# Mutations in a nanobody directed at Vibrio TusB

The nanobody covers a surface of the Vibrio sulfur relay protein TusB that consists of a largely nonpolar helix face, two nearby strand positions and a rim of mostly polar loops. Effects on binding are estimated from computed structures of the complex, so neither the structures nor the outcomes are measured.

Target sequence: MLHIIKTIDAIEDSLLFSHLDDQFILVEDAVYGLISQKVLNGPIKDHLDHCYALAQDVQARGLDVQSIFKSQLVDFDAFVGLTEMHIQTMTWE

Starting nanobody: QVQLVESGGGLVQAGGSLRLSCAASGSISIDAGAGWYRQAPGKQRELVAAIFPGGSTRYADSVKGRFTLSRDNAKNTVYLQMNSLKPEDTAVYYCNVILSRIYWGQGTQVTVSS

A model of the two together, with the target as the first chain:
Amino acid sequence: MLHIIKTIDAIEDSLLFSHLDDQFILVEDAVYGLISQKVLNGPIKDHLDHCYALAQDVQARGLDVQSIFKSQLVDFDAFVGLTEMHIQTMTWE
Amino acid sequence: QVQLVESGGGLVQAGGSLRLSCAASGSISIDAGAGWYRQAPGKQRELVAAIFPGGSTRYADSVKGRFTLSRDNAKNTVYLQMNSLKPEDTAVYYCNVILSRIYWGQGTQVTVSS
């Protein structure tokens, strides 16, 4: 399942109800979580290898994200590719 | 330069087997997952199989039970074992990896004759 996370408040819940094969993309204001040590030390810590962020949303907010996450900033075409691989998507607001 | 290289395609008789390989080089890592797609002449490209971060796999209904996807993280390579091949499996097979953008291989031709 692909989880599309739109807010910081939704990050924890989406990760807590996930399965091992799930992937996550932070979009909109959820990308502010990438500069929060509270968020980065929370449940996302165990999912960093399969958690992405929409590059356009990070750039629009002028964020300087952690170096490990820079390799997981995806453009729109990559985001579409993630939705194609997964049978189901879930949006968290 | 980042590159995906498919290999293992070819001509095979119906009922036969092939193993496709997709080797990732440069900064591409398959740990996040990878996909195999195919495109037959005159048809749209379709997902054949995907491997997810936890190691689970997804298959198109038309290939379930016949195809097996696996990966070797040490070699940064994904494999598609294709058994009981049918003429309708004839296509160009592409692998992909999704990172900052979609990386596609150039494709490998699989032709299944009766």

Numbering is sequential along each chain and follows no antibody scheme. On the target, the helical part of the site comprises D77, A78, G81, L82, E84 and M85, the strands supply Q23 and Y52, and the loops add D21, D49, H50, S71 to D75, H86 and I87. The binder's CDR2 initially lies against target D21, Q23, H50 and M85 to I87, while its CDR3 meets D75 and the helix. All mutations are in the binder, and each variant is built on and compared with the baseline, the best design at that point.

(1) S100K alters a CDR3 serine that shares a backbone hydrogen bond with target D75. The predicted affinity of the variant comes out far behind that of the baseline. No reliable binding pose emerges, so contacts cannot explain the loss. The long, charged side chain may be hard to accommodate in this particular background.

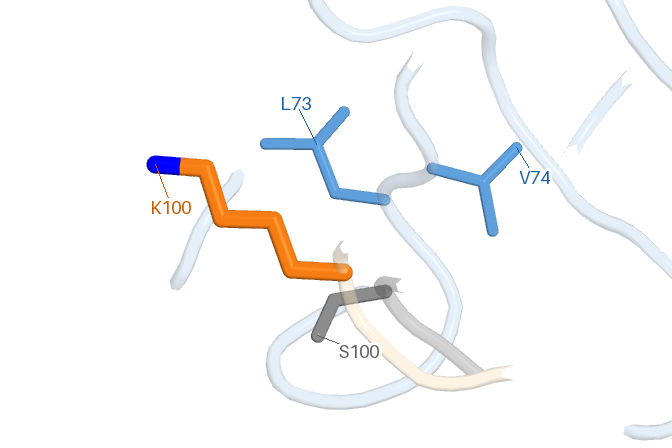
S100K beside target L73 and V74, with the old side chain in gray, the new one in orange and target residues in blue. Here and below, any dashes link polar atoms that lie close in one sampled model; the text goes by what most predictions agree on, which may be fewer bonds.

(2) G33A+A34M+L99E changes a CDR1 glycine with no steady contact, an alanine that grazes target M85, and a CDR3 leucine that grazes target V74 and A78. The prediction flags an affinity gain, and the variant becomes the baseline. A33 lightly touches target Y52, L82 and M85, M34 remains marginal, and E99 just reaches target S71. Elsewhere, binder S29, L47 and F52 gain contacts with target S71, M85 and Q23, respectively, while backbone bonds to target Q23 and D21 and the packing of F52 on D21 are lost. Glutamate may suit the polar rim better than leucine, but the three contributions are not separated.

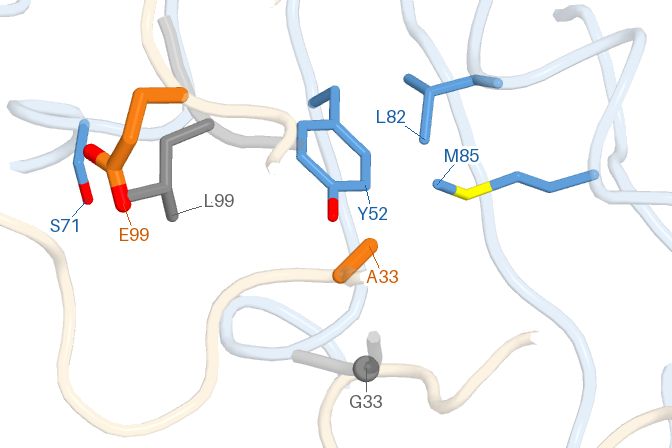
L99E and G33A with target Y52, S71, L82 and M85.

(3) S29L+R58E+I98E replaces a serine hydrogen-bonded to target S71, an arginine lying against target H86 and I87, and an isoleucine resting on target G81, L82 and M85. Predicted recognition of the target is far poorer. The binder cannot be placed with confidence. A charge on the nonpolar helix face is a plausible cause, although the other two mutations may contribute.

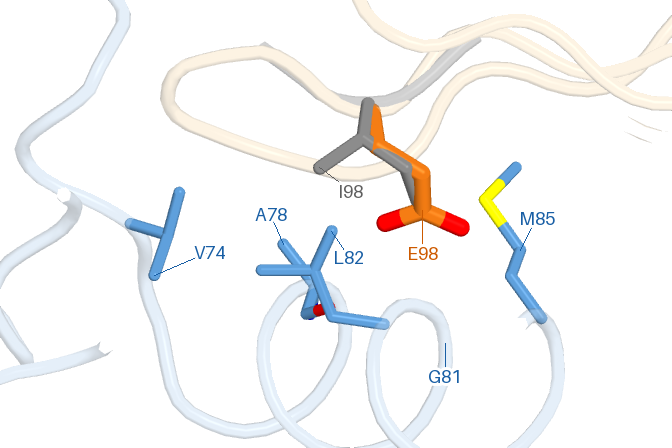
I98E with target V74, A78, G81, L82 and M85.

(4) S56G removes a CDR2 side chain that sits against target D21. Modelled binding remains comparable, and the baseline is kept. Glycine only brushes D21, which suggests that the serine contact adds little.

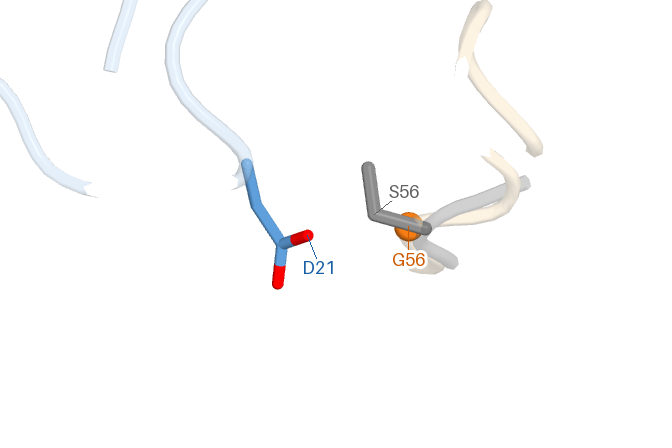
S56G next to target D21.

(5) I98F enlarges the CDR3 residue that covers target G81, L82 and M85. Relative to the baseline, it is predicted to make the nanobody a far poorer binder. The complex has no dependable pose. Both residues are hydrophobic, so the likely problem is shape: a rigid aromatic ring may not fit this close to the helix.

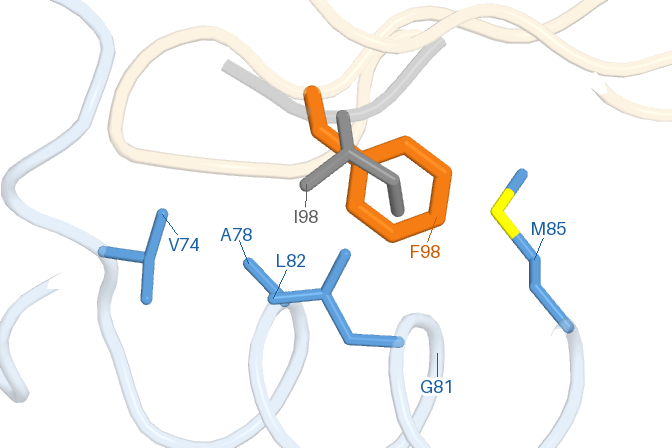
I98F with target V74, A78, G81, L82 and M85.

(6) M34A+P53R+S100G changes a methionine that skims target M85, a CDR2 proline whose backbone bonds to target Q23, and the serine paired with the backbone of target D75. With these mutations, the nanobody is expected to bind more tightly, and it becomes the baseline. R53 keeps the Q23 bond, lies along target Y52 and Q72, and forms hydrogen bonds to Q72 and the backbone of target D49. G100 retains the D75 bond, and the restored A34 still only skims M85. Binder I102 gains contact with target A78, while binder S29 loses its bond to target S71. The reach of arginine is an attractive explanation, though this variant does not isolate it.

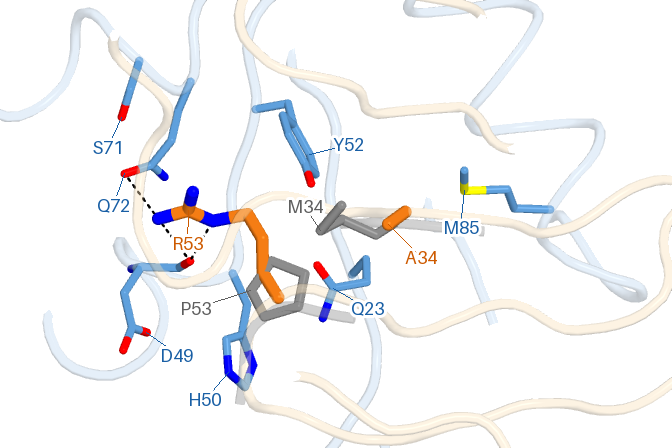
P53R and M34A with target Q23, D49, Y52, Q72 and M85.

(7) I30S affects a CDR1 residue with no persistent target contact. Its computed affinity comes out ahead of the baseline, and the mutation is carried forward. Serine makes no steady contact either, so the contacts do not account for the gain. An indirect effect on the shape of CDR1 is possible.

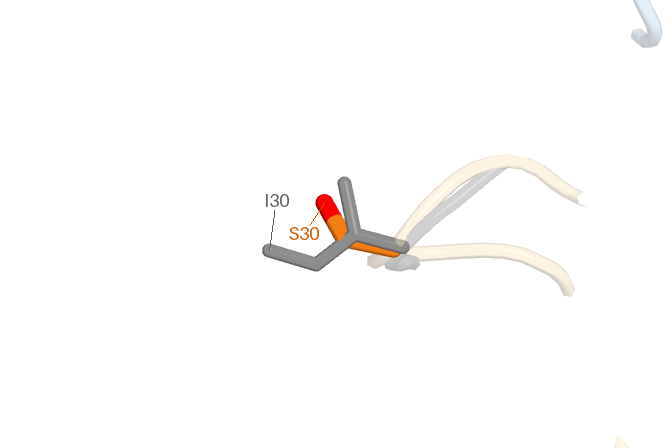
I30S, with no target residue near enough to be drawn.

(8) A50W+S56R+I98V changes a CDR2 alanine set against target M85, the serine beside target D21, and the isoleucine over target G81 and L82. The prediction flags a large affinity loss. No trustworthy pose is obtained. Tryptophan may crowd M85 and valine may cover the helix less fully, but no single mutation can be blamed.

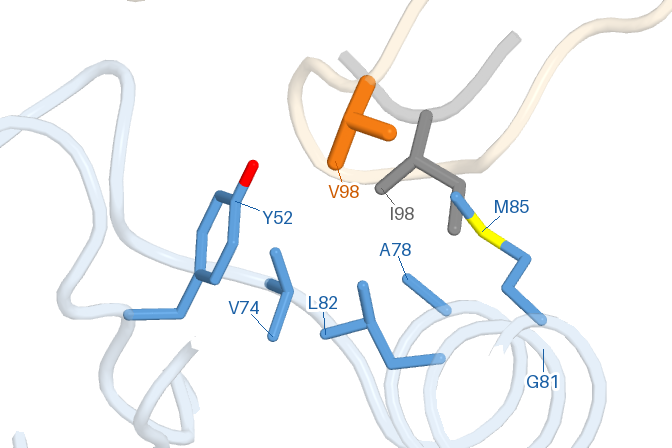
I98V with target A78, G81, L82 and M85.

(9) A33P+R53I+E99Q replaces an alanine now resting on target M85, the arginine engaging target Q23, D49, Y52 and Q72, and a glutamate lying against target S71. Modelled recognition is far poorer. P33 contacts target Y52 and L82 instead, and Q99 only grazes S71. I53 keeps the backbone bond to Q23 and touches D49, Y52 and Q72 without hydrogen bonds. Weaker polar interactions at binder position 53, 99 or both could underlie the loss, and proline may also strain CDR1.

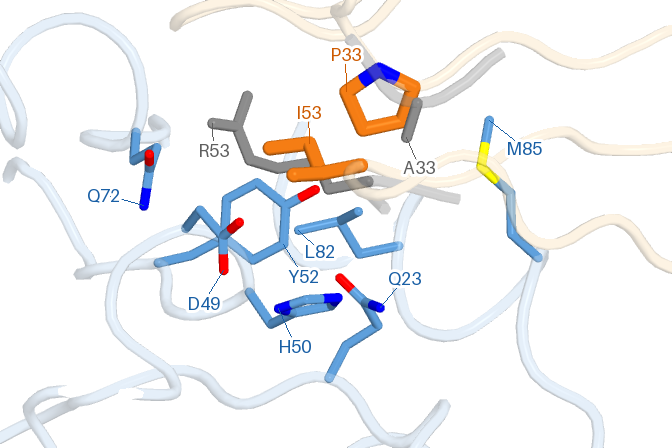
R53I and A33P with target Q23, D49, Y52, Q72, L82 and M85.

(10) F52T+R53S+G100S changes a CDR2 phenylalanine spanning target Q23, M85 and H86, the arginine bonded to target Q23, D49 and Q72, and a glycine whose backbone now pairs with target S71 and D75. Predicted binding deteriorates sharply. T52 retains only H86, S53 bonds to target Q23 and Y52 but no longer reaches D49 or Q72, and S100 keeps only the D75 bond. Binder Y37 and R58 form new hydrogen bonds, while binder L47 leaves target M85. Shrinking two adjacent large side chains probably leaves too much of the site uncovered.

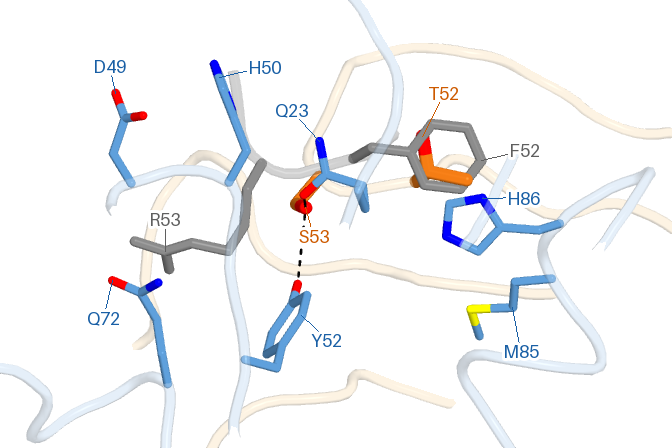
R53S and F52T with target Q23, D49, Y52, Q72, M85 and H86.

(11) R53Y exchanges only the arginine that lies along target Y52 and bonds to target Q23, D49 and Q72. Relative to the baseline, it makes the nanobody a far poorer binder in the prediction. Tyrosine keeps the backbone bond to Q23 and rests on target D49 and H50, giving up Y52, Q72 and both side-chain hydrogen bonds. Binder Y37 also loses contact with target E84. Bulk alone appears insufficient here, perhaps because a ring cannot follow the path of a long, flexible chain.

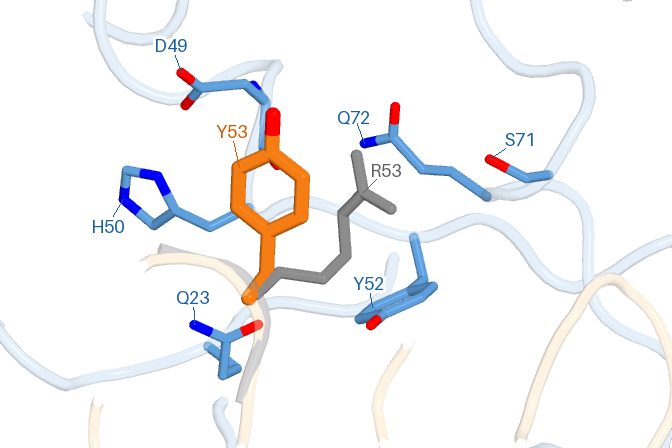
R53Y with target Q23, D49, H50, Y52 and Q72.

(12) R53I+E99Q+I102S alters the same arginine, the glutamate against target S71, and a CDR3 isoleucine covering target D77 and A78. Once these mutations are introduced, the nanobody is predicted to bind more weakly. I53 touches target H50 and Y52 but not Q72, while Q99 and S102 keep only glancing contact with their partners. Binder I98 picks up target A78. Each mutation thins its own contacts, so the loss may be shared.

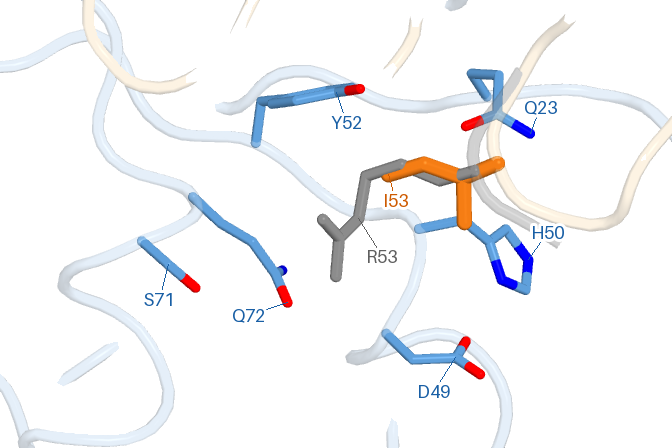
R53I with target Q23, D49, H50, Y52 and Q72.

(13) R53P+E99L+G100S restores three starting residues, replacing the arginine that reaches target D49, Y52 and Q72, the glutamate on target S71, and the glycine bonded to target S71 and D75. Computed affinity falls far behind the baseline. P53 holds only target Q23 and H50, L99 brushes target S71, V74 and A78, and S100 lacks the S71 bond. A looser hold on the target loop carrying S71 and Q72 is the likely reason.

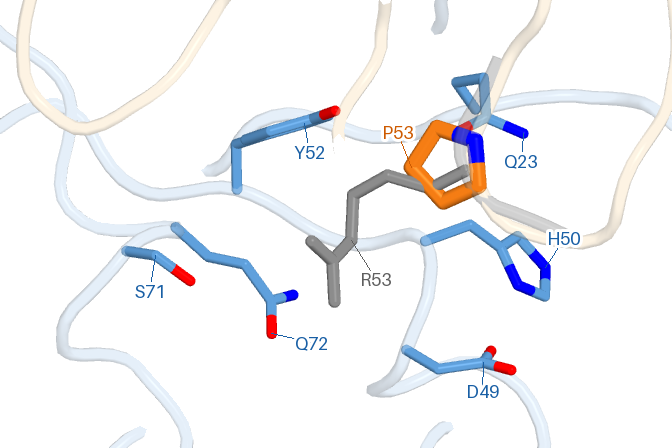
R53P with target Q23, D49, H50, Y52, S71 and Q72.

(14) R53M+R58L+G100K replaces the arginine along target Y52 and Q72, a second arginine that touches target I87 and bonds to the backbone of target M85, and the glycine paired with target S71 and D75. The prediction flags little or no change in affinity, and the baseline stays. M53 keeps the backbone bond to target Q23 and lies against target H50, C51, Y52 and Q72. L58 retains I87, and K100 rests on S71 while keeping the D75 bond. Packing by a long, flexible methionine may substitute for the hydrogen bonds of R53. Lysine at position 100 is tolerated here, unlike in variant 1, so its effect seems to depend on the surrounding sequence.

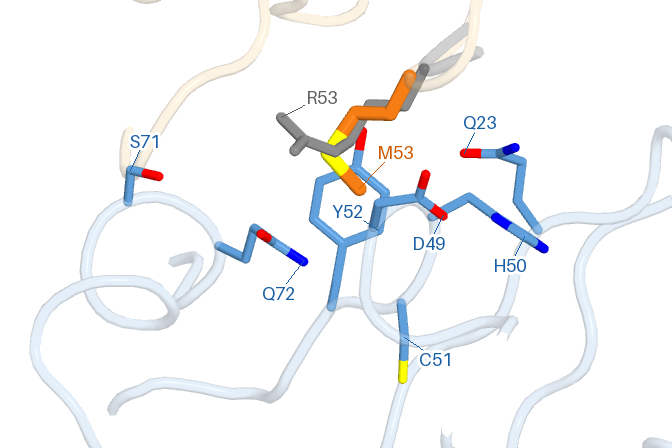
R53M with target Q23, H50, C51, Y52 and Q72.

(15) N96Y+I98N+E99A changes three CDR3 residues: an asparagine that grazes target M85, the isoleucine on target G81 and L82, and the glutamate on target S71. Predicted recognition is far poorer. No well-defined complex results. A polar asparagine probably suits the helix face badly, though the added bulk at 96 and the loss of E99 may also matter.

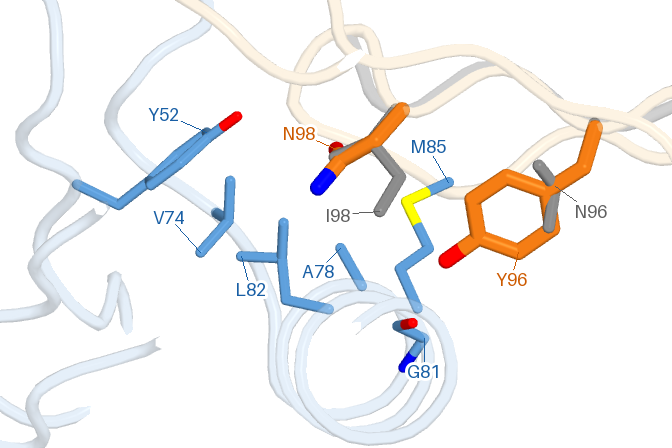
I98N and N96Y, laid onto the baseline pose, with target Y52, A78, G81, L82 and M85.

(16) A33P+A34M+I102L alters two alanines, the first resting on target M85 and the second just touching it, and the isoleucine over target D77 and A78. Modelled binding deteriorates. P33 and M34 meet M85 much as before, but L102 retains only D77. Losing A78 may contribute, as may a proline effect on CDR1 that the contacts do not reveal.

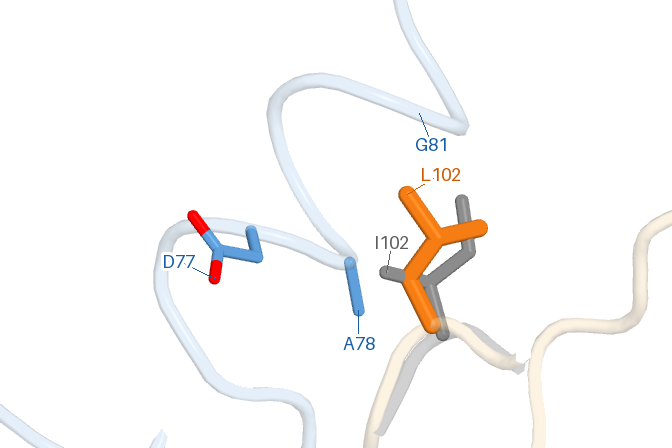
I102L with target D77, A78 and G81.

(17) E99Q converts the glutamate lying against target S71 to its neutral amide. Relative to the baseline, it is predicted to make the nanobody a far poorer binder. Q99 has no steady target contact, and binder Y37 loses target E84. The two side chains are nearly the same size, which points to the carboxylate itself. No salt bridge to the target is seen, so the contacts explain little of so large an effect. Variant 12 contains this mutation yet loses less, which suggests that the effects do not simply add.

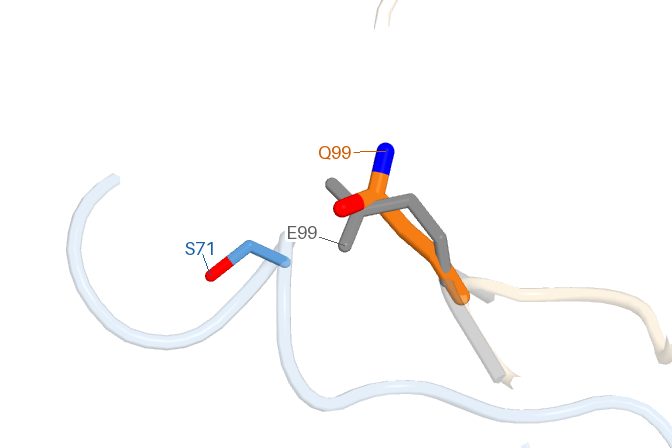
E99Q next to target S71.

The best design overall is variant 7, which carries I30S+G33A+P53R+L99E+S100G and is predicted to bind far better than the starting nanobody, with a confidently modelled interface.

Final nanobody: QVQLVESGGGLVQAGGSLRLSCAASGSISSDAAAGWYRQAPGKQRELVAAIFRGGSTRYADSVKGRFTLSRDNAKNTVYLQMNSLKPEDTAVYYCNVIEGRIYWGQGTQVTVSS

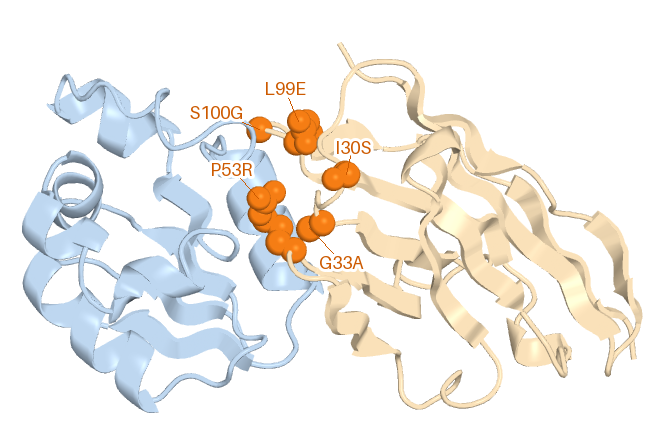
The whole final complex, with the target in pale blue, the binder in pale orange and side chains that differ from the start as orange spheres.

The predictions favor a binder that covers the target helix with closely fitting nonpolar side chains. Binder A33, L47, A50 and F52 surround target M85, binder I98 rests on target G81 and L82, and binder I102 covers target D77 and A78. Isoleucine is preferred at 98: every variant that replaces it lacks a reliable pose, although only phenylalanine is tested alone. The support for F52 and I102 comes only from combined mutations.

At the polar rim, the predictions favor a long, flexible side chain at binder position 53 that reaches target Y52 and Q72, either arginine or, in one combination, methionine. They also favor glutamate at 99, beside target S71, and serine over isoleucine at 30, away from the interface. Position 100 pairs with target D75 through its backbone, and glycine there can also bond to S71. Binder S56 appears dispensable, and R58 can give way to leucine in at least one setting. The changes to avoid, on these predictions, are a ring at 53 or 98 and neutralization of E99, and probably also short side chains at 52 and 53 or polar ones at 98 and 102.